How does an antibody hold on to a surface where oily and polar groups lie side by side? The site considered here is mostly helical, and it mixes small residues such as alanine and glycine with larger hydrophobic, aromatic and charged ones. A binder has to cover the nonpolar parts while finding partners for the polar groups it takes away from water.

The target is the antitoxin VbhA domain-containing protein from Kocuria dechangensis, or possibly one domain of it: MNISAMTAPELEKHLKDITAEQARRRDPAANAIPDEDRNEYLAAMSNGALQVDTDYIRQELFRHDADTRRSRAYFN

The starting binder is an antibody Fv, with a heavy and a light variable domain: VH: QVQLKQSGPGLVAPSQSLSITCTVSGFSLTSYDVSWVRQPPGKGLEWLGVITKDGLLDYNSALKSRLTISKDNSKSQVFLKMNSLQSEDTARYYCASRSYGEENKVYWGQGTSVTVSA VL: DVLMTQSPLSLPVSLGDQASISCRSSQSLTFKKGYTLLEWYLQKPGQSPKLLIYKVSNRASGVPNRFSGSGSGTDFTLKISRVEAEDLGVYYCFQSMKDHNTFGGGTKLEIK

Predicted starting complex, target first:
């Protein structure tokens, strides 16, 4: 729900799940997921909605990575 | 400056096809989604479909069999093709780009007035 | 498909009035994860539509703070705290959560 409150591992997991759903939509035969294993809320989302979420997740992951590099430089 | 410039014929004979080109400038089609929307005279907005920045498509389910949306990223062009036009398809047709993130803006083409008559 | 039902169809006001426009969806637009992509647009006579509110309650750039959006699930509201002449036109809600995106039927805000 609140992408800005998610940890980097949570964001990476969510992005991976969305990316898998997008890949399945591009080529269902090559990226088949059994119906019982498919994430039902992602399956119900439009392509536009999935794209919005990937954009915000990538933006937030970039912010996390910048903070990590800054902290590492400070302590080295 | 972001602009969406539309071109295409304004008068279409019944049962013919409509083709409209939306040429964009000021942004890359690999960074923005583009939607098509129409508005019959004196009526409300009707969404037709979208092509995402990554090339995925969603269509209005009632019109899907007659619609094709495509794009050429290198030419900065998005295309709408609609087959088998009838009088009910008389409308103003718009392309619109969607920017997400901190700006969260929608940019509209000027619209293309399409009249379907014998 | 998601049906978006707006009310009222016409909203006559005097300048300075508060206005409230309702939008109801036939399915919930709230997901466990992700954003509710519910938007409000204003179309003034002879113009293309303009985005006012995105993600239910966020004002688009340049939109005055007299506009506010709220709601969740199937019920969403646009409020205008003090109507000005520039606010007149037709308001549309719009959902892009489902693959067939849908506009509401529109609400015409007009002078009494």
């Amino acid at each position: 729900m609140n992408i800005s409150a998610m940890t980097a591992p949570e964001l990476e997991k969510h992005l991976k799940d969305i990316t898998a759903e997008q890949a399945r939509r591009r080529d269902p035969a090559a990226n088949a997921i059994p119906d019982e294993d498919r994430n039902e809320y992602l399956a119900a989302m439009s392509n536009g909605a999935l794209q919005v979420d990937t954009d915000y997740i990538r933006q937030e992951l970039f912010r996390h990575d910048a903070d990590t590099r800054r902290s590492r430089a400070y302590f080295n | 400056q972001v602009q969406l410039k539309q071109s295409g014929p304004g008068l279409v004979a019944p049962s013919q096809s409509l083709s409209i080109t939306c040429t964009v400038s000021g942004f890359s089609l690999t960074s923005y989604d583009v939607s098509w929307v129409r508005q019959p005279p004196g009526k409300g907005l009707e969404w037709l479909g979208v092509i995402t920045k990554d090339g995925l498509l969603d269509y209005n389910s009632a019109l899907k069999s007659r619609l094709t949306i495509s794009k050429d990223n290198s030419k900065s062009q998005v295309f709408l093709k609609m087959n088998s036009l009838q009088s009910e398809d008389t409308a103003r047709y718009y392309c619109a780009s969607r920017s997400y993130g901190e700006e969260n803006k929608v940019y509209w083409g000027q619209g293309t007035s399409v009249t379907v008559s014998a | 498909d998601v049906l978006m039902t707006q009310s009222p169809l016409s909203l006559p006001v005097s300048l300075g009035d508060q206005a409230s426009i309702s939008c109801r969806s036939s399915q919930s637009l709230t997901f466990k994860k992700g954003y509710t992509l519910l938007e409000w647009y204003l179309q003034k006579p002879g113009q293309s539509p303009k985005l006012l509110i995105y993600k239910v309650s966020n004002r688009a750039s340049g939109v005055p703070n007299r506009f506010s959006g709220s709601g969740s699930g199937t019920d969403f509201t646009l409020k205008i705290s003090r109507v000005e002449a520039e606010d007149l036109g037709v308001y549309y809600c719009f959902q892009s959560m489902k693959d067939h995106n849908t506009f509401g039927g529109g609400t015409k805000l007009e002078i009494k």

Residues are numbered sequentially along each chain, so the numbers may differ from standard antibody schemes. All the structures and outcomes below are predictions from computation, and none has been checked by experiment.

At the outset, the heavy-chain CDR-H2 loop lies against target Gln22, Arg26, Asn47 and Gln51, while CDR-H3 reaches target Val52 and Tyr56. The light-chain CDR-L1 loop spreads from target Ile3 and His14 to Tyr41, Met45 and Val52, and CDR-L3 hydrogen-bonds through its backbone to target Ser46. Each candidate is made from, and compared with, the best design so far, which we call the parent.

Heavy-chain K53M is predicted to be deleterious. In the parent, this CDR-H2 lysine rests against target Gln51 and forms a salt bridge with target Asp55. Methionine has a similar reach but no charge, and it may be poorly suited to such polar neighbors. The candidate yields no reliable bound structure, however, so that explanation remains an inference. The lysine stays.

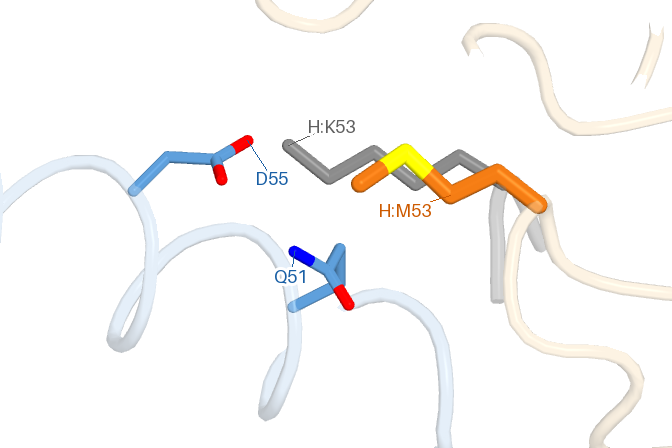
Heavy-chain K53M beside target Gln51 and Asp55, with the old side chain in gray, the new one in orange and target residues in blue. Dashes in these pictures mark polar contacts in a single prediction; the text counts only contacts that most of the models share.

Light-chain D99N, in CDR-L3, is computed to be neutral. Aspartate only grazes target Ser46, and asparagine does the same. Elsewhere, the backbone of light-chain Lys33 gains a hydrogen bond to target His14, without a clear benefit. Removing the charge while keeping the size seems to achieve little, and the parent is retained.

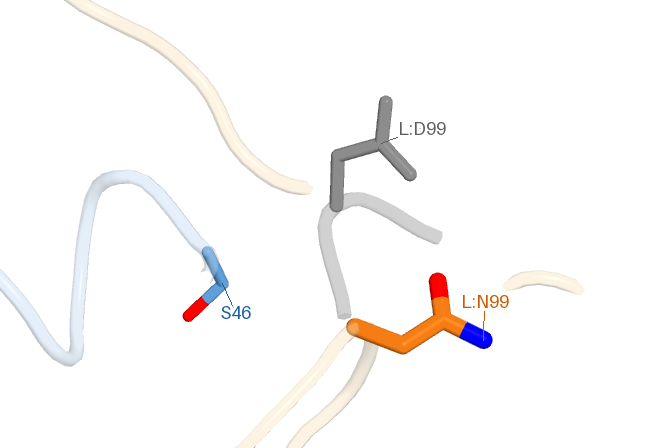
Light-chain D99N next to target Ser46.

The double replacement L37F/K98I in the light chain is predicted to bind worse. In the parent, Leu37 of CDR-L1 sits against target Ala49 and Val52, while Lys98 of CDR-L3 makes only glancing contact with target Ala44 and Ser46. The candidate cannot be placed on the target with confidence. A rigid phenyl ring might crowd the space that leucine fills, or the branched isoleucine might disturb its loop, but the effects cannot be separated. Neither is kept.

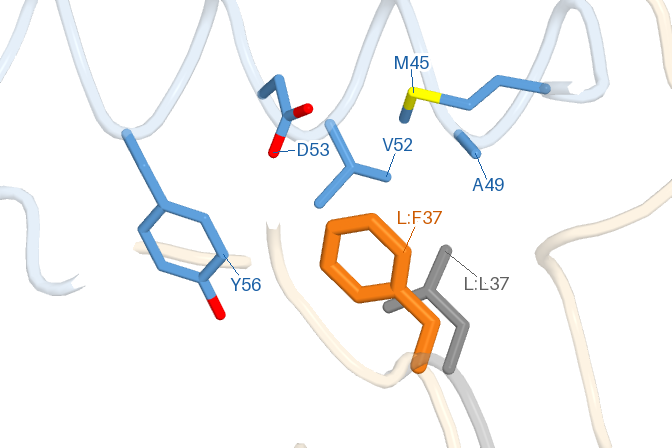
Light-chain L37F with target Met45, Ala49, Val52, Asp53 and Tyr56.

Light-chain D99Q is predicted to be beneficial. Where aspartate just brushed target Ser46, glutamine lies against target Arg25 and makes a backbone-to-backbone hydrogen bond with target Ala44. Since asparagine made no difference here, the extra methylene and its added reach probably matter more than loss of the charge alone.

Other contacts shift too. Heavy-chain Tyr100 now touches target Gly48, and light-chain Tyr35 hydrogen-bonds to the backbone of target Ala49. Meanwhile, heavy-chain Asp58 loses its hydrogen bonds to target Asn47, and heavy-chain Lys53 loses its salt bridge, which therefore appears dispensable in this arrangement. This candidate becomes the parent.

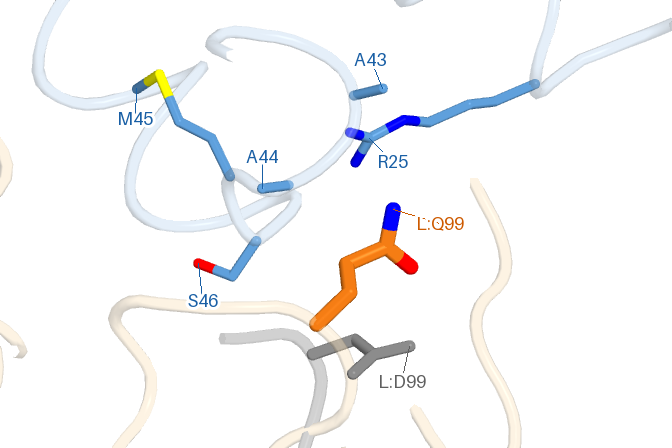
Light-chain D99Q among target Arg25, Ala43, Ala44, Met45 and Ser46.

With heavy-chain D58E, predicted binding is essentially unchanged. The CDR-H2 aspartate is by now only just in contact with target Asn47, and the longer glutamate reaches that residue's backbone to form a hydrogen bond. At the same time, light-chain Phe31 loses contact with target Ala44, and light-chain Gln99 with target Arg25. The gain and the losses may cancel, and Asp58 remains.

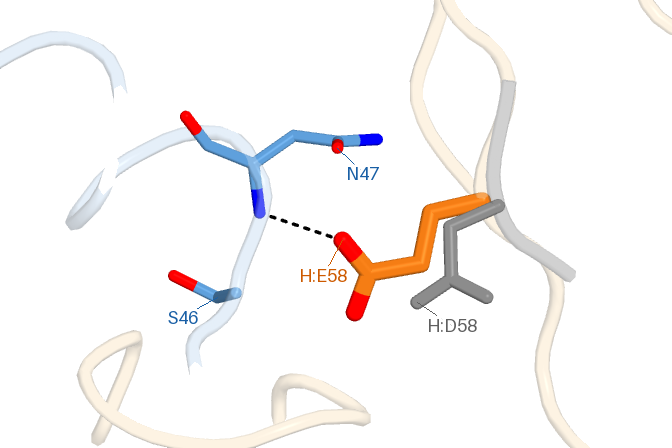
Heavy-chain D58E near target Ser46 and Asn47.

Heavy-chain Y100H, in CDR-H3, is predicted to be neutral. Tyrosine covers target Gly48 and Val52, whereas the smaller, more polar histidine ring settles against target Gln51. One ring contact seems able to stand in for another, and the parent is unchanged.

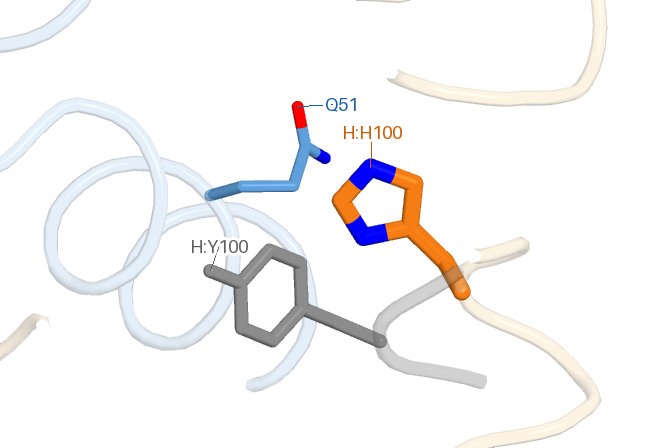
Heavy-chain Y100H with target Gln51, shown with the old binder superimposed on the new pose.

At the same position, heavy-chain Y100K is computed to be unfavorable. Lysine gives up the tyrosine's contacts with target Gly48 and Val52 and forms a salt bridge with target Asp55. Histidine also left those contacts behind, with no penalty, so their loss is unlikely to be the whole explanation. More plausibly, a flat ring suits this position better than a flexible charged chain, whose salt bridge has to compete with water. Tyrosine is retained.

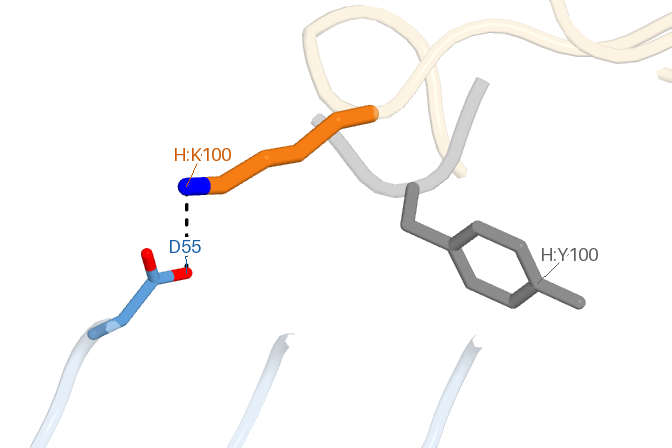
Heavy-chain Y100K with target Asp55, the old binder again overlaid on the new pose.

Light-chain N101Y, in CDR-L3, is predicted to bind about as well as the parent. Asparagine hardly reaches target Ser46, while tyrosine lies against it and hydrogen-bonds to the backbone of target Gly48. These added contacts do not explain the lack of improvement, and the replacement is not carried forward.

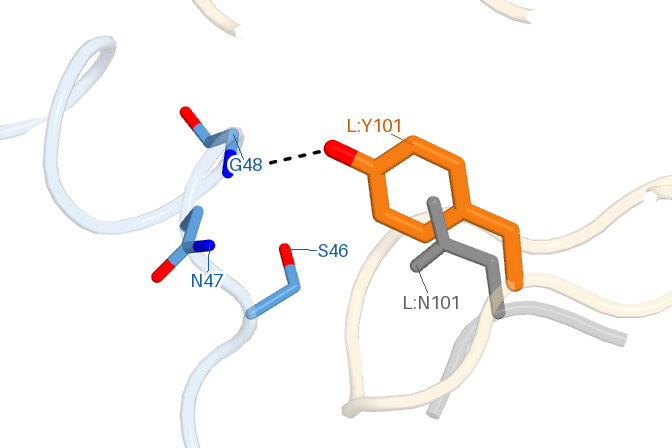
Light-chain N101Y alongside target Ser46, Asn47 and Gly48.

Light-chain N101L is likewise computed to be neutral. Leucine, like asparagine, stays at the fringe of target Ser46. With an amide, an aromatic ring and an aliphatic side chain all faring alike, the position seems to contribute little to the interface. Asn101 stays.

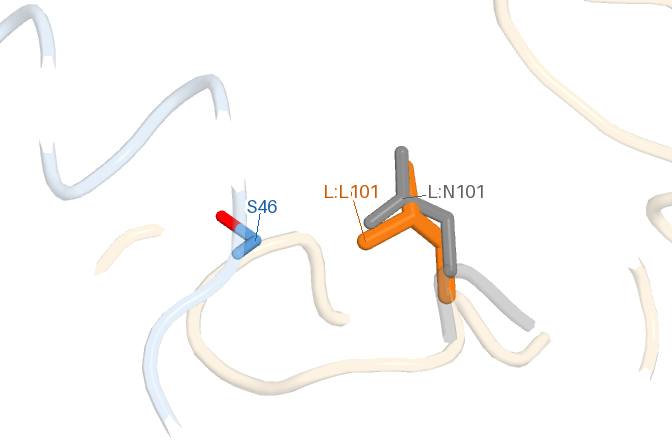
Light-chain N101L close to target Ser46.

Heavy-chain L57Y/light-chain K32M is predicted to bind better. In CDR-H2, Leu57 has only slight contact with target Asn47, whereas Tyr57 makes a backbone-to-backbone hydrogen bond with target Arg25. In CDR-L1, Lys32 had a backbone-to-backbone hydrogen bond with target Met1, which Met32 merely grazes.

Both the bond gained and the bond lost involve main-chain atoms, so the side chains probably act indirectly, by changing how the loops sit. Neither replacement is tried alone, and the credit belongs to the pair. Both enter the new parent.

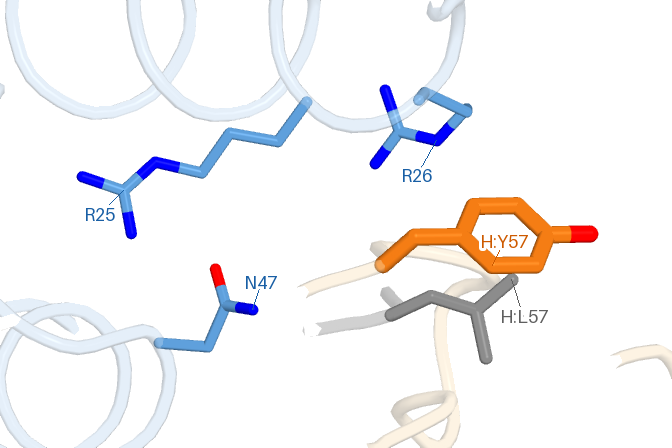
Heavy-chain L57Y with target Arg25, Arg26 and Asn47.

Heavy-chain L56D/light-chain N101T is predicted to be strongly deleterious. Leu56 of CDR-H2 nestles among target Gln22, Arg25, Arg26 and Asn47. Aspartate forms a salt bridge with Arg26 but loses touch with the rest. The backbone bond from heavy-chain Tyr57 to target Arg25 also disappears, as does the contact of light-chain Gln99 with that arginine. Light-chain Thr101 is as marginal to target Ser46 as asparagine was.

Given the tolerance already seen at position 101, the loss of leucine is the likelier cause, although it is not isolated. Arginine and glutamine have hydrocarbon stems that a leucine can cover, so a positively charged patch does not necessarily call for an acid. The parent is kept.

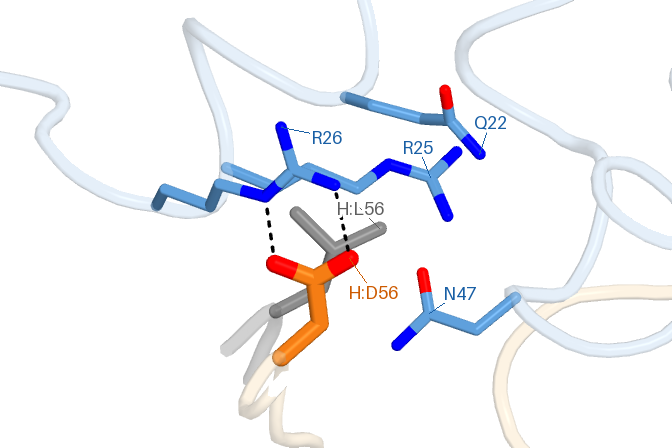
Heavy-chain L56D among target Gln22, Arg25, Arg26 and Asn47.

For heavy-chain Y100W, the computed effect is neutral. Tryptophan keeps the tyrosine's contacts with target Gly48 and Val52 and extends to target Gln51. This fits the idea that the position accepts rings of different sizes, with no reward for extra bulk. Tyr100 remains.

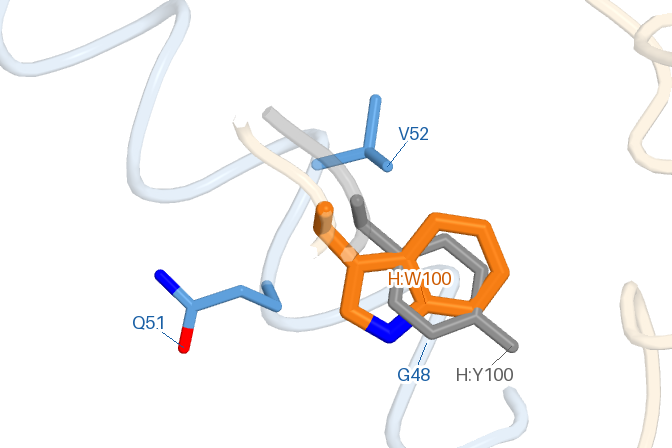
Heavy-chain Y100W against target Gly48, Gln51 and Val52.

Light-chain K33F, in CDR-L1, is computed to be favorable. The lysine is well connected, with a hydrogen bond to target Tyr41, contact with target Met45 and a salt bridge to target Asp53. Phenylalanine gives up those interactions and lodges among target Ile3, Met6, His14, Asp53, Tyr56 and Ile57. Its neighbors gain as well: light-chain Met32 meets target His14 and hydrogen-bonds through its backbone to target Tyr41, while light-chain Tyr35 comes against target Tyr56.

The ring appears to fill a largely hydrophobic pocket where the target's N-terminal region meets the helix carrying Tyr56. Shielding that surface from water is probably worth more than the lysine's polar bonds. This candidate becomes the parent.

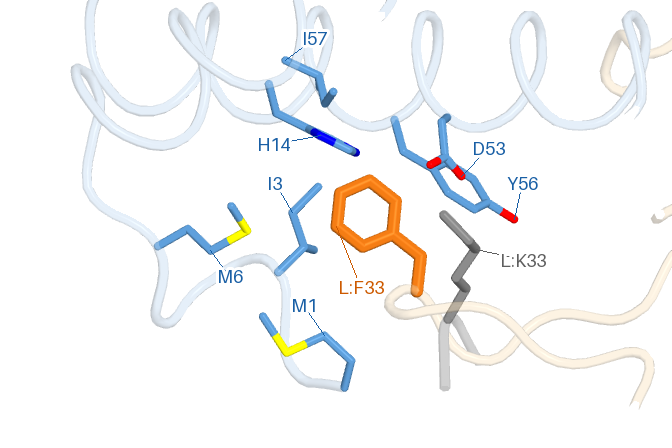
Light-chain K33F surrounded by target Met1, Ile3, Met6, His14, Asp53, Tyr56 and Ile57.

Light-chain S96L, in CDR-L3, is predicted to make no real difference. Serine and leucine both hydrogen-bond to target Ser46 through their backbone, which may be why the side chain matters little. Heavy-chain Tyr57 picks up a contact with target Arg26 without an evident gain, and Ser96 is retained.

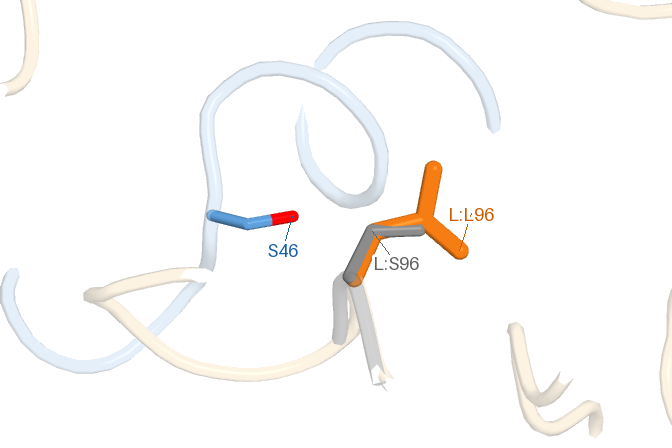
Light-chain S96L beside target Ser46.

The light-chain pair F31L/Y35F, both in CDR-L1, is predicted to bind worse. Phe31 covers target Tyr41, Ala44 and Met45, whereas leucine keeps Met45 and shifts toward Ala49 and Val52. At position 35, phenylalanine preserves the ring contacts with target Val52 and Tyr56 but lacks the hydroxyl, and the hydrogen bonds to target Asp53 and the Ala49 backbone are lost.

The losses spread along the light chain, as Phe33 parts from target His14, Leu37 from target Gly48 and Met97 from target Ala49. Either replacement could be responsible, or both, and neither is kept.

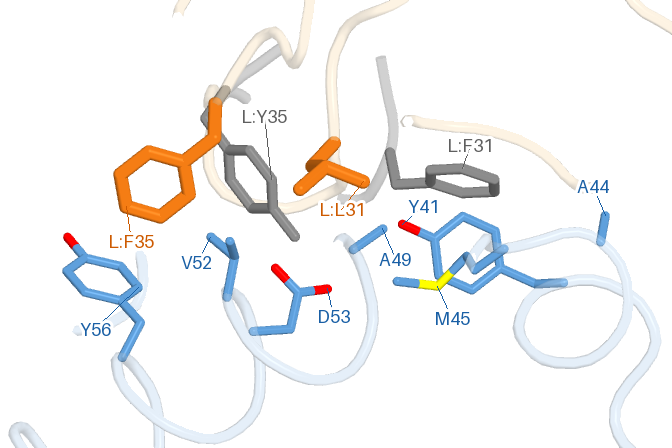
Light-chain F31L/Y35F with target Tyr41, Ala44, Met45, Ala49, Val52, Asp53 and Tyr56.

The best design overall carries heavy-chain L57Y and light-chain K32M/K33F/D99Q. It is predicted to bind far better than the starting antibody, with a confidently modelled interface.

Its sequence is: VH: QVQLKQSGPGLVAPSQSLSITCTVSGFSLTSYDVSWVRQPPGKGLEWLGVITKDGLYDYNSALKSRLTISKDNSKSQVFLKMNSLQSEDTARYYCASRSYGEENKVYWGQGTSVTVSA VL: DVLMTQSPLSLPVSLGDQASISCRSSQSLTFMFGYTLLEWYLQKPGQSPKLLIYKVSNRASGVPNRFSGSGSGTDFTLKISRVEAEDLGVYYCFQSMKQHNTFGGGTKLEIK

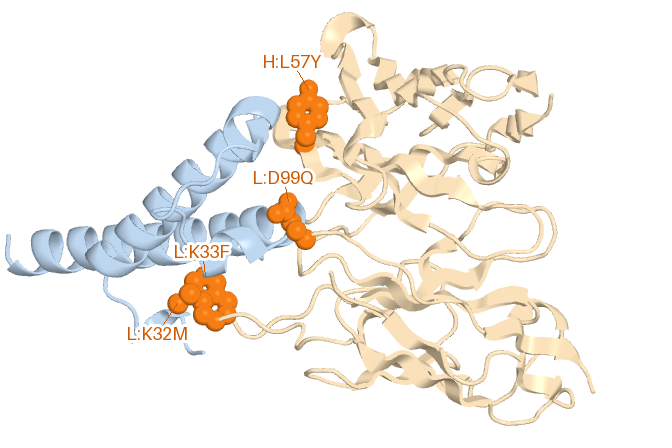
The final complex, with the target in pale blue, the binder in pale orange and the side chains that differ from the start as orange spheres.

For this target, the predictions favor a binder with a substantial nonpolar and aromatic surface in CDR-L1. Light-chain Phe33 fills the pocket around target Ile3, Met6, Tyr56 and Ile57, with Met32 alongside against target Met1, Met6, His14 and Tyr41. Light-chain Phe31, Tyr35 with its hydroxyl, and Leu37 cover the stretch from target Tyr41 to Tyr56 and look worth preserving, though they are only tested in paired replacements. In CDR-L3, the predictions favor a long, neutral glutamine at position 99 reaching target Arg25, alongside backbone hydrogen bonds from positions 96 and 97 to target Ser46.

On the heavy chain, the favored arrangement has Lys53 by target Gln51, a hydrophobic Leu56 against target Arg25 and Arg26, the Tyr57 backbone bonded to target Arg25, and a ring at position 100. Heavy-chain position 58 and light-chain positions 96 and 101 tolerate the single replacements tried but offer no computed gain. The predictions argue against methionine at heavy-chain position 53, and against trading a well-seated ring or hydrophobic side chain for a charged one simply to make a salt bridge.